Side-chain replacements in a minibinder against a YdhG-like protein

The target is a bacterial YdhG-like domain-containing protein.

Target sequence: MTGRASPAKAAVGDKPVFTYIAGLPQPQREIAEAIDKLAARTLPRLERSVKWGMAYYGVGEGWCFSSGGFAGHVKLMFINGVTLLDPVPPVTPVGMGKATRGVEIATRAELDEDLIATWMRQIASVQGIGGTRR

Starting binder sequence: MKNYKEERKELKKIKKAFKKLYKIAEKKNSSPKILIILAAMIDRIDELLKEIDKGKTSKETVELIIEDLEEDYLELKKKILQ

Predicted structure:
Amino acid sequence: MTGRASPAKAAVGDKPVFTYIAGLPQPQREIAEAIDKLAARTLPRLERSVKWGMAYYGVGEGWCFSSGGFAGHVKLMFINGVTLLDPVPPVTPVGMGKATRGVEIATRAELDEDLIATWMRQIASVQGIGGTRR
Amino acid sequence: MKNYKEERKELKKIKKAFKKLYKIAEKKNSSPKILIILAAMIDRIDELLKEIDKGKTSKETVELIIEDLEEDYLELKKKILQ
Repeated sequence: MTGRASPAKAAVGDKPVFTYIAGLPQPQREIAEAIDKLAARTLPRLERSVKWGMAYYGVGEGWCFSSGGFAGHVKLMFINGVTLLDPVPPVTPVGMGKATRGVEIATRAELDEDLIATWMRQIASVQGIGGTRR
Repeated sequence: MKNYKEERKELKKIKKAFKKLYKIAEKKNSSPKILIILAAMIDRIDELLKEIDKGKTSKETVELIIEDLEEDYLELKKKILQ
């Protein structure tokens, strides 16, 4: 579908996620770029998708975490993070997402790469939670 | 502000459908993976509604996400209902 250039359109693959990130305003773009590069070097079999207007990342079956640009920050959320991550990231979603945990990152300098890479390894070691396109 | 009335209505309808499906999945003892993804999708709808209120999205973006959610709903429903 030639209209798949839209950064919000659901699509599996690296290029859709790179397009999504490139469309973000600064400083969200550089933060999301750093997260993406960190994920790629941390997880050797990383799979990317654009889902629900954000970048989703996983290894094997399903998605492990998402990176999305919001007003004033990038939100990095780990599916099932309350159970699988140590230390538990502080941000909880509003509503039913009892198991999801994450961080809000407002500047590139706030991005703690060692901690985030640790979280990426932890979440990927147990399970990805499937998107319907697998 | 922006006239997103139809998009808001559709998102709330989808949210209700996912909440009902979540309850069915609980009664059927569906895998924790299914329950966790349903909860994440419901929460994503709430985030999107807030982004609409803040004027931080577009109708085109919301429409594409609605399509994705509807496809996911049908697929999850099949898995849960056998």

All structures and binding effects here are a model's predictions, and experiments might show otherwise.

The first design changes binder alanine 39 to glutamate, in helix 2, and is predicted to improve binding. Alanine rests against target Met96, whereas glutamate grazes target Gly97, Lys98 and Ala99, and binder Glu47 gains contact with target Val94. An acid may suit the neighbourhood of Lys98, although no salt bridge appears. This design becomes the incumbent, the best so far and the base for further replacements.

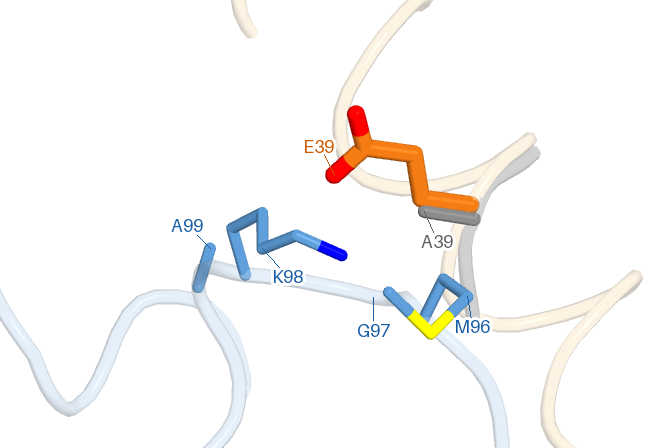
Alanine 39 to glutamate, with the old side chain gray, the new one orange, and target Met96, Gly97, Lys98 and Ala99 blue. Here and below, any dashes link polar atoms that lie close in one sampled model; the text counts only contacts that most of the models share.

Changing binder aspartate 68 to alanine, in helix 3, sends computed binding sharply down. Aspartate forms a salt bridge with target Lys51 and a hydrogen bond to the backbone of target Trp52. A methyl group can do neither, which probably explains why the model cannot place this binder reliably. The incumbent stays.

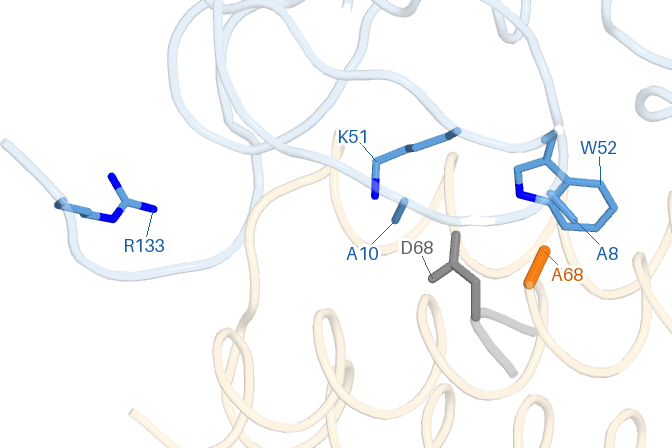
Aspartate 68 to alanine, with target Ala10, Lys51 and Trp52.

With isoleucine 65 to phenylalanine, also in helix 3, the binder is far less likely to bind, by the model. Isoleucine fits against target Trp52 and Gly53, while the variant has no dependable bound arrangement. A rigid ring may be too bulky so near the target's backbone. Isoleucine is kept.

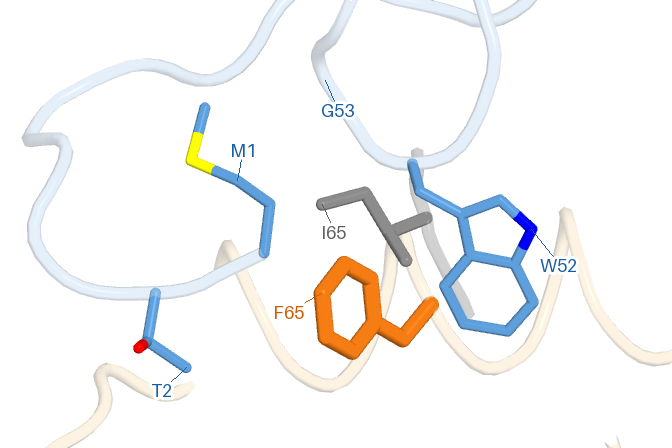
Isoleucine 65 to phenylalanine, with target Trp52 and Gly53.

Binder arginine 44 to glutamate in helix 2, together with leucine 64 to methionine in helix 3, is predicted to impair binding severely. Arginine lies against target Trp52 and Met54 and hydrogen-bonds to the Trp52 backbone; glutamate pairs with target Arg4 instead. Methionine keeps leucine's contacts with target Ala8 and Lys9 and adds Pro7. Binder Ile36 and Ile37 also lose packing. New contacts near the target's N-terminus seem a poor trade for those around Trp52, though neither replacement can be blamed alone. Both are dropped.

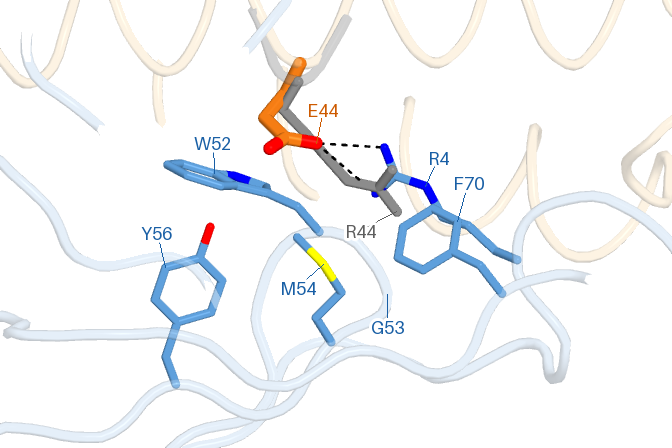
Arginine 44 to glutamate, with target Arg4, Trp52 and Met54.

Binder leucine 76 to isoleucine leaves computed binding about level. Neither side chain at this helix 3 position makes lasting contact with the target, and the incumbent stands.

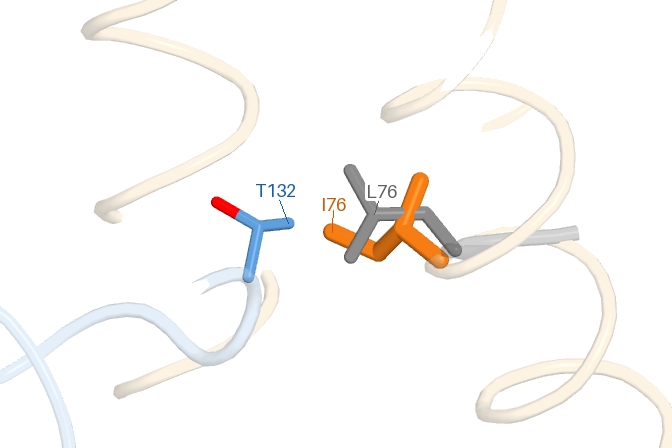
Leucine 76 to isoleucine, with target Thr132.

When binder isoleucine 37 changes to leucine, in helix 2, computed binding goes up. Both side chains touch target Trp52 and Gly130, but binder Ala40 now meets Trp52 too. Moving the branch point one carbon outward may let the helix settle more snugly against the ring. The new incumbent carries Leu37 and Glu39.

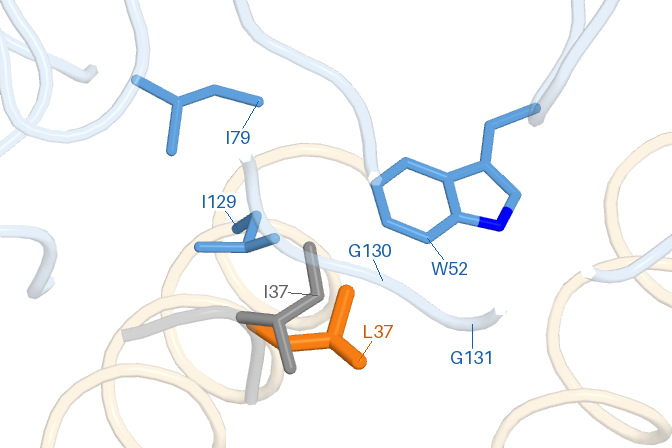
Isoleucine 37 to leucine, with target Trp52 and Gly130.

A design combining glutamate 60 to alanine and threonine 61 to aspartate, in binder helix 3, is about as likely to bind as the incumbent, by the model. Position 60 has no persistent partner before or after. Aspartate keeps threonine's contact with target Ala8 and adds a hydrogen bond to target Ser6, while contacts along helix 2 shuffle. The new bond may do little more than replace one to water. Neither replacement is adopted here.

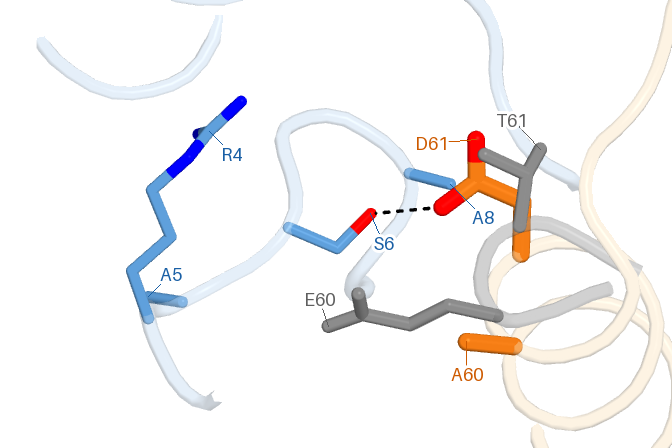
Threonine 61 to aspartate and glutamate 60 to alanine, with target Arg4, Ser6 and Ala8.

Binder aspartate 72 to asparagine and glutamate 75 to glutamine, both in helix 3, together lower computed binding. Asparagine still hydrogen-bonds to target Trp52, but the salt bridge to target Lys51 becomes an ordinary hydrogen bond, and binder Ala40 loses Trp52. Position 75 holds no steady contact either way. The lost charge pairing is a plausible cause, although it is not tested alone. Both acids stay.

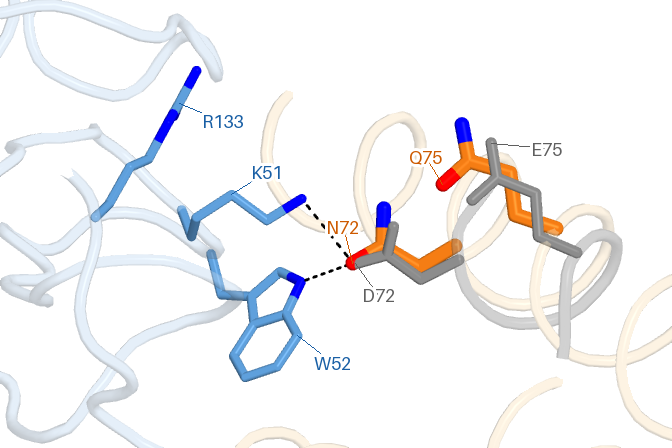
Aspartate 72 to asparagine and glutamate 75 to glutamine, with target Lys51, Trp52 and Arg133.

Changing binder glutamate 75 to aspartate is predicted to make little difference to binding. The charge is preserved, and a side chain with no regular partner gives way to one that only brushes target Arg133. The incumbent remains.

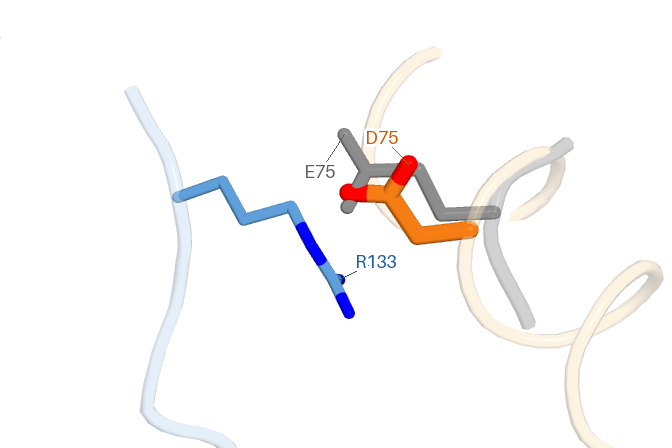
Glutamate 75 to aspartate, with target Arg133.

With binder glutamate 39 to isoleucine and glutamate 47 to arginine, both in helix 2, computed binding falls steeply. In the incumbent, Glu39 touches target Met96 and Gly97, while Glu47 lies against target Phe70 and Val94 and pairs with target Lys75. The variant yields no trustworthy complex. Arginine could repel that lysine, but the two effects cannot be separated, and the pair is discarded.

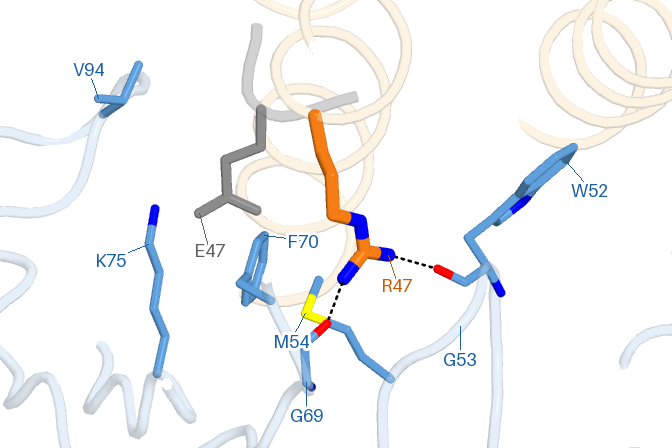
Glutamate 47 to arginine, with target Phe70, Lys75 and Val94.

Pairing binder glutamate 39 to isoleucine with aspartate 68 to glutamine is predicted to impair binding greatly. The binder sits differently, and Ile39 finds no stable contact. Gln68 retains the hydrogen bond to the backbone of target Trp52 but lacks the salt bridge to target Lys51. Either loss may contribute. The incumbent is unchanged.

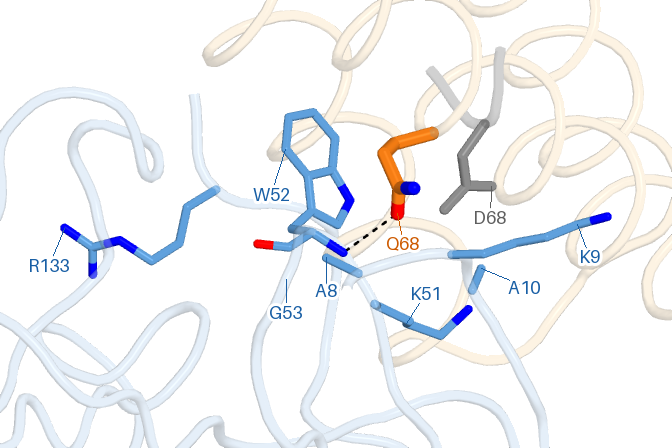
Aspartate 68 to glutamine, with target Lys51 and Trp52.

Alanine 40 to methionine in helix 2, with threonine 61 to aspartate, makes the binder more likely to bind, by the model. Alanine touches target Trp52, whereas the long, flexible methionine reaches target Ile79 and Ile129. Binder Asp61 again hydrogen-bonds to target Ser6, and binder Lys33 gains target Gln127. Binder Asp68 loses its backbone hydrogen bond but keeps its salt bridge. Added hydrophobic burial is a reasonable explanation, though methionine is not tested alone. Both replacements join Leu37 and Glu39 in the incumbent.

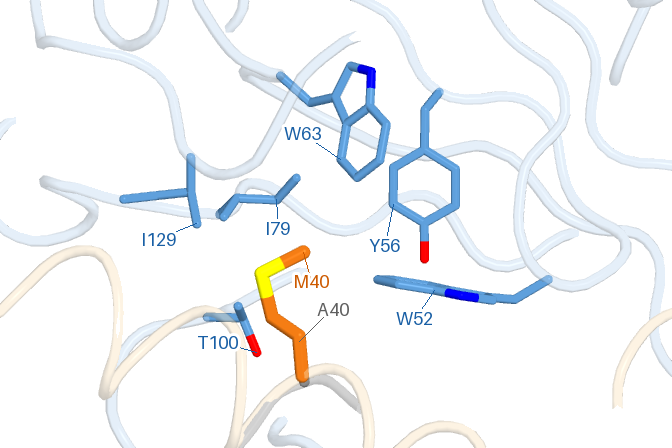
Alanine 40 to methionine, with target Trp52, Ile79 and Ile129.

After binder glutamate 60 changes to aspartate, computed binding holds roughly steady. In this incumbent, Glu60 forms a salt bridge with target Arg4, which the shorter acid does not maintain. That pairing apparently contributes little. Glutamate stays.

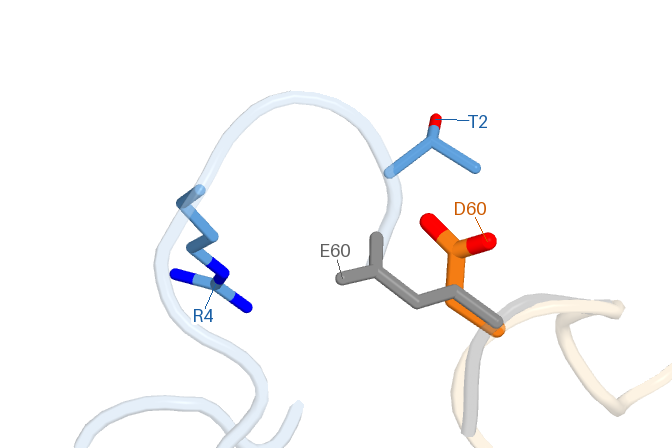
Glutamate 60 to aspartate, with target Thr2 and Arg4.

Binder isoleucine 65 to tyrosine is predicted to impair binding. Tyrosine touches the same target residues, Ala8, Trp52 and Gly53, but binder Leu37 and Met40 both lose target Ile129. As with phenylalanine, the ring may be too large, here perhaps disturbing the fit of helix 2. The incumbent keeps isoleucine.

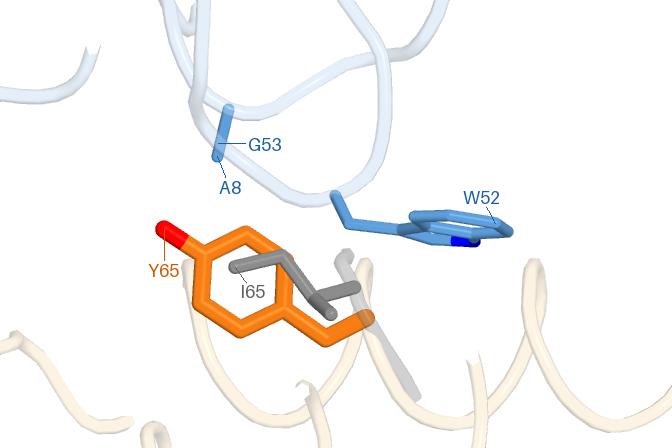
Isoleucine 65 to tyrosine, with target Ala8, Trp52 and Gly53.

Lysine 56 to asparagine, in the binder loop between helices 2 and 3, has no clear effect on computed binding. Either residue touches target Ala71, so this contact seems not to need a positive charge. Binder Lys33 gains a hydrogen bond to target Gln127, while binder Met40 loses target Ile129. The replacement is set aside.

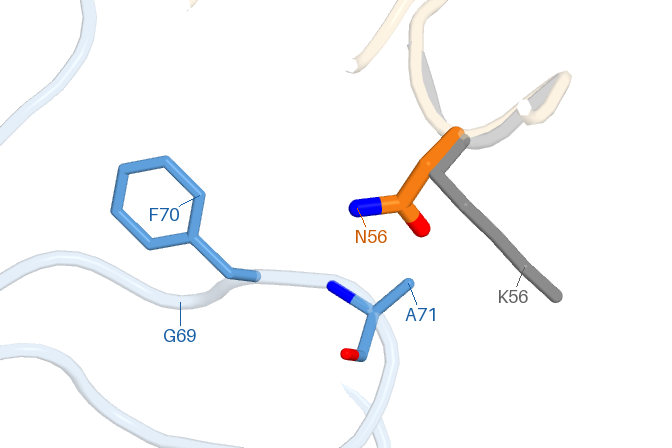
Lysine 56 to asparagine, with target Phe70 and Ala71.

Binder glutamate 60 to asparagine gives a design about as likely to bind as the incumbent, by the model. The charge and the salt bridge to target Arg4 both disappear, again suggesting that this pairing is dispensable. The incumbent holds.

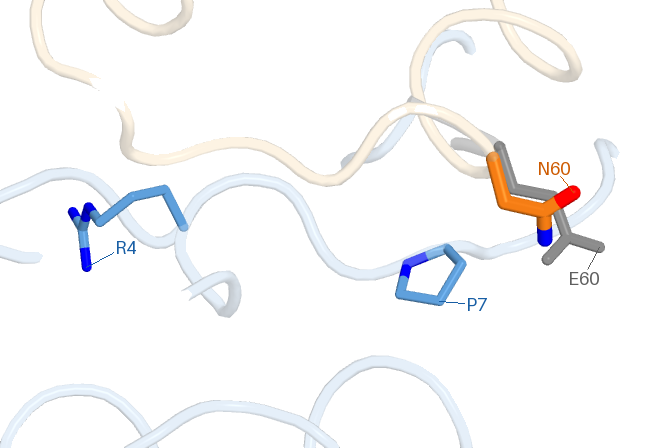
Glutamate 60 to asparagine, with target Arg4 and Pro7.

For binder lysine 5 to arginine, in helix 1, predicted binding is essentially unchanged. Both residues are positive and neither engages the target. Lysine remains.

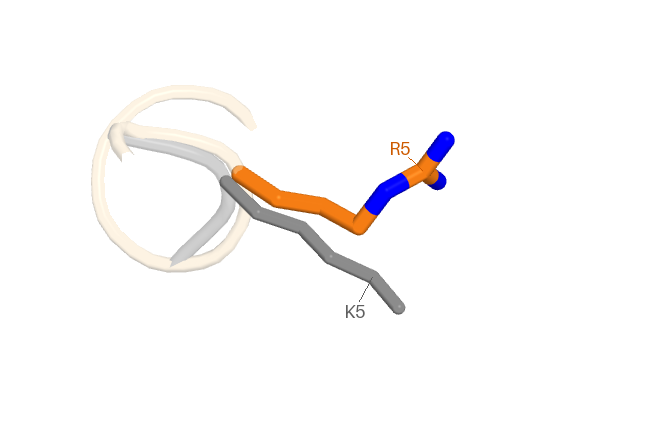
Lysine 5 to arginine, with no target residue near enough to draw.

Changing binder aspartate 68 to asparagine drives computed binding far down. The incumbent's aspartate pairs with target Lys51; with the similarly sized but neutral amide, the model finds no convincing placement. Alanine, glutamine and asparagine all remove the charge, which points to charge as the requirement here. Aspartate is retained.

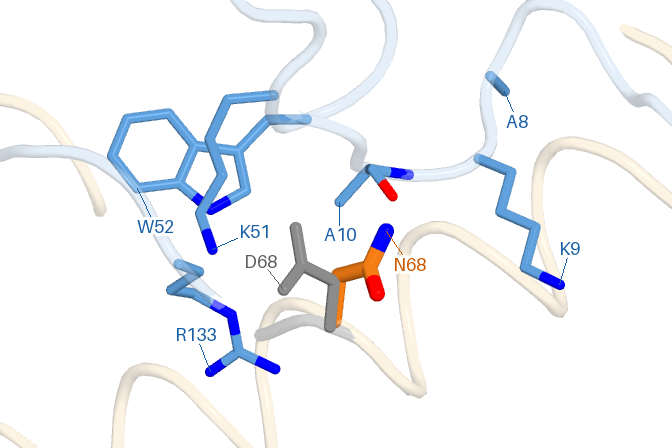
Aspartate 68 to asparagine, laid onto the incumbent's pose, with target Lys51 and Trp52.

With arginine 44 to serine, the binder is less likely to bind, by the model. Serine still touches target Trp52 but loses the hydrogen bond to its backbone and the contact with target Met54. Binder Met40 gains Trp52, while it and Leu37 lose target Ile129. Arginine probably supplies both reach and a hydrogen-bond donor, a combination that serine and glutamate lack. It stays in the incumbent.

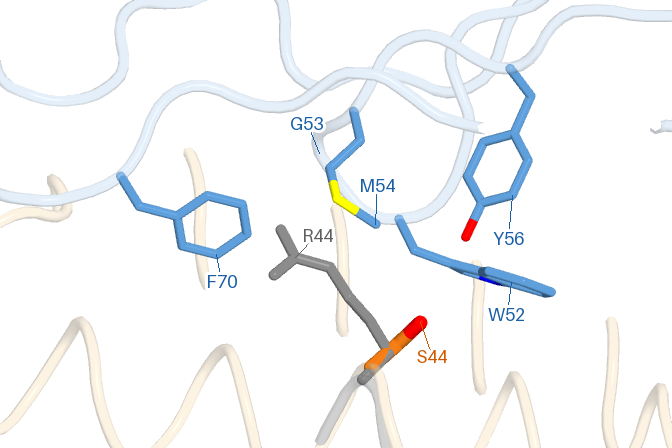
Arginine 44 to serine, with target Trp52 and Met54.

The best design overall carries isoleucine 37 to leucine, alanine 39 to glutamate, alanine 40 to methionine and threonine 61 to aspartate. By the model, it is far more likely to bind than the starting design, and its interface is predicted with confidence.

Final binder sequence: MKNYKEERKELKKIKKAFKKLYKIAEKKNSSPKILILLEMMIDRIDELLKEIDKGKTSKEDVELIIEDLEEDYLELKKKILQ

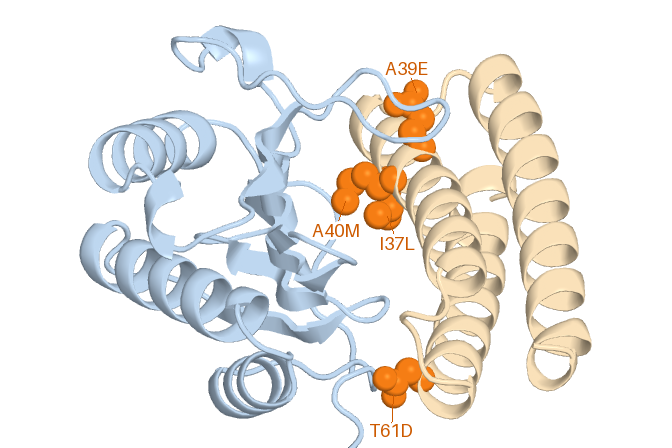
The whole final complex, with the target pale blue, the binder pale orange and side chains that differ from the start as orange spheres.

The predictions favor a binder whose helices 2 and 3 surround target Trp52 with aliphatic side chains: leucine at 37 and isoleucine at 65, alongside the untested Met41 and Leu69. They favor acids at binder position 68, and probably 72, facing target Lys51, and arginine at 44 to reach the Trp52 backbone. Near target Met96 and Gly97, glutamate is preferred to alanine at binder position 39, and the untested binder Asp43 supplies hydrogen bonds to the target backbone. Binder Glu47 appears to suit target Lys75. Methionine at 40, reaching target Ile79 and Ile129, is favored in combination with aspartate at 61.

The predictions argue against neutralizing binder Asp68, placing an aromatic ring at 65 or cutting Arg44 back to serine. Paired replacements also caution against reversing the charge at 44 or 47, or removing it at 72. Binder positions 5, 56, 60, 75 and 76 tolerate the single replacements tried, with no clear gain in computed binding.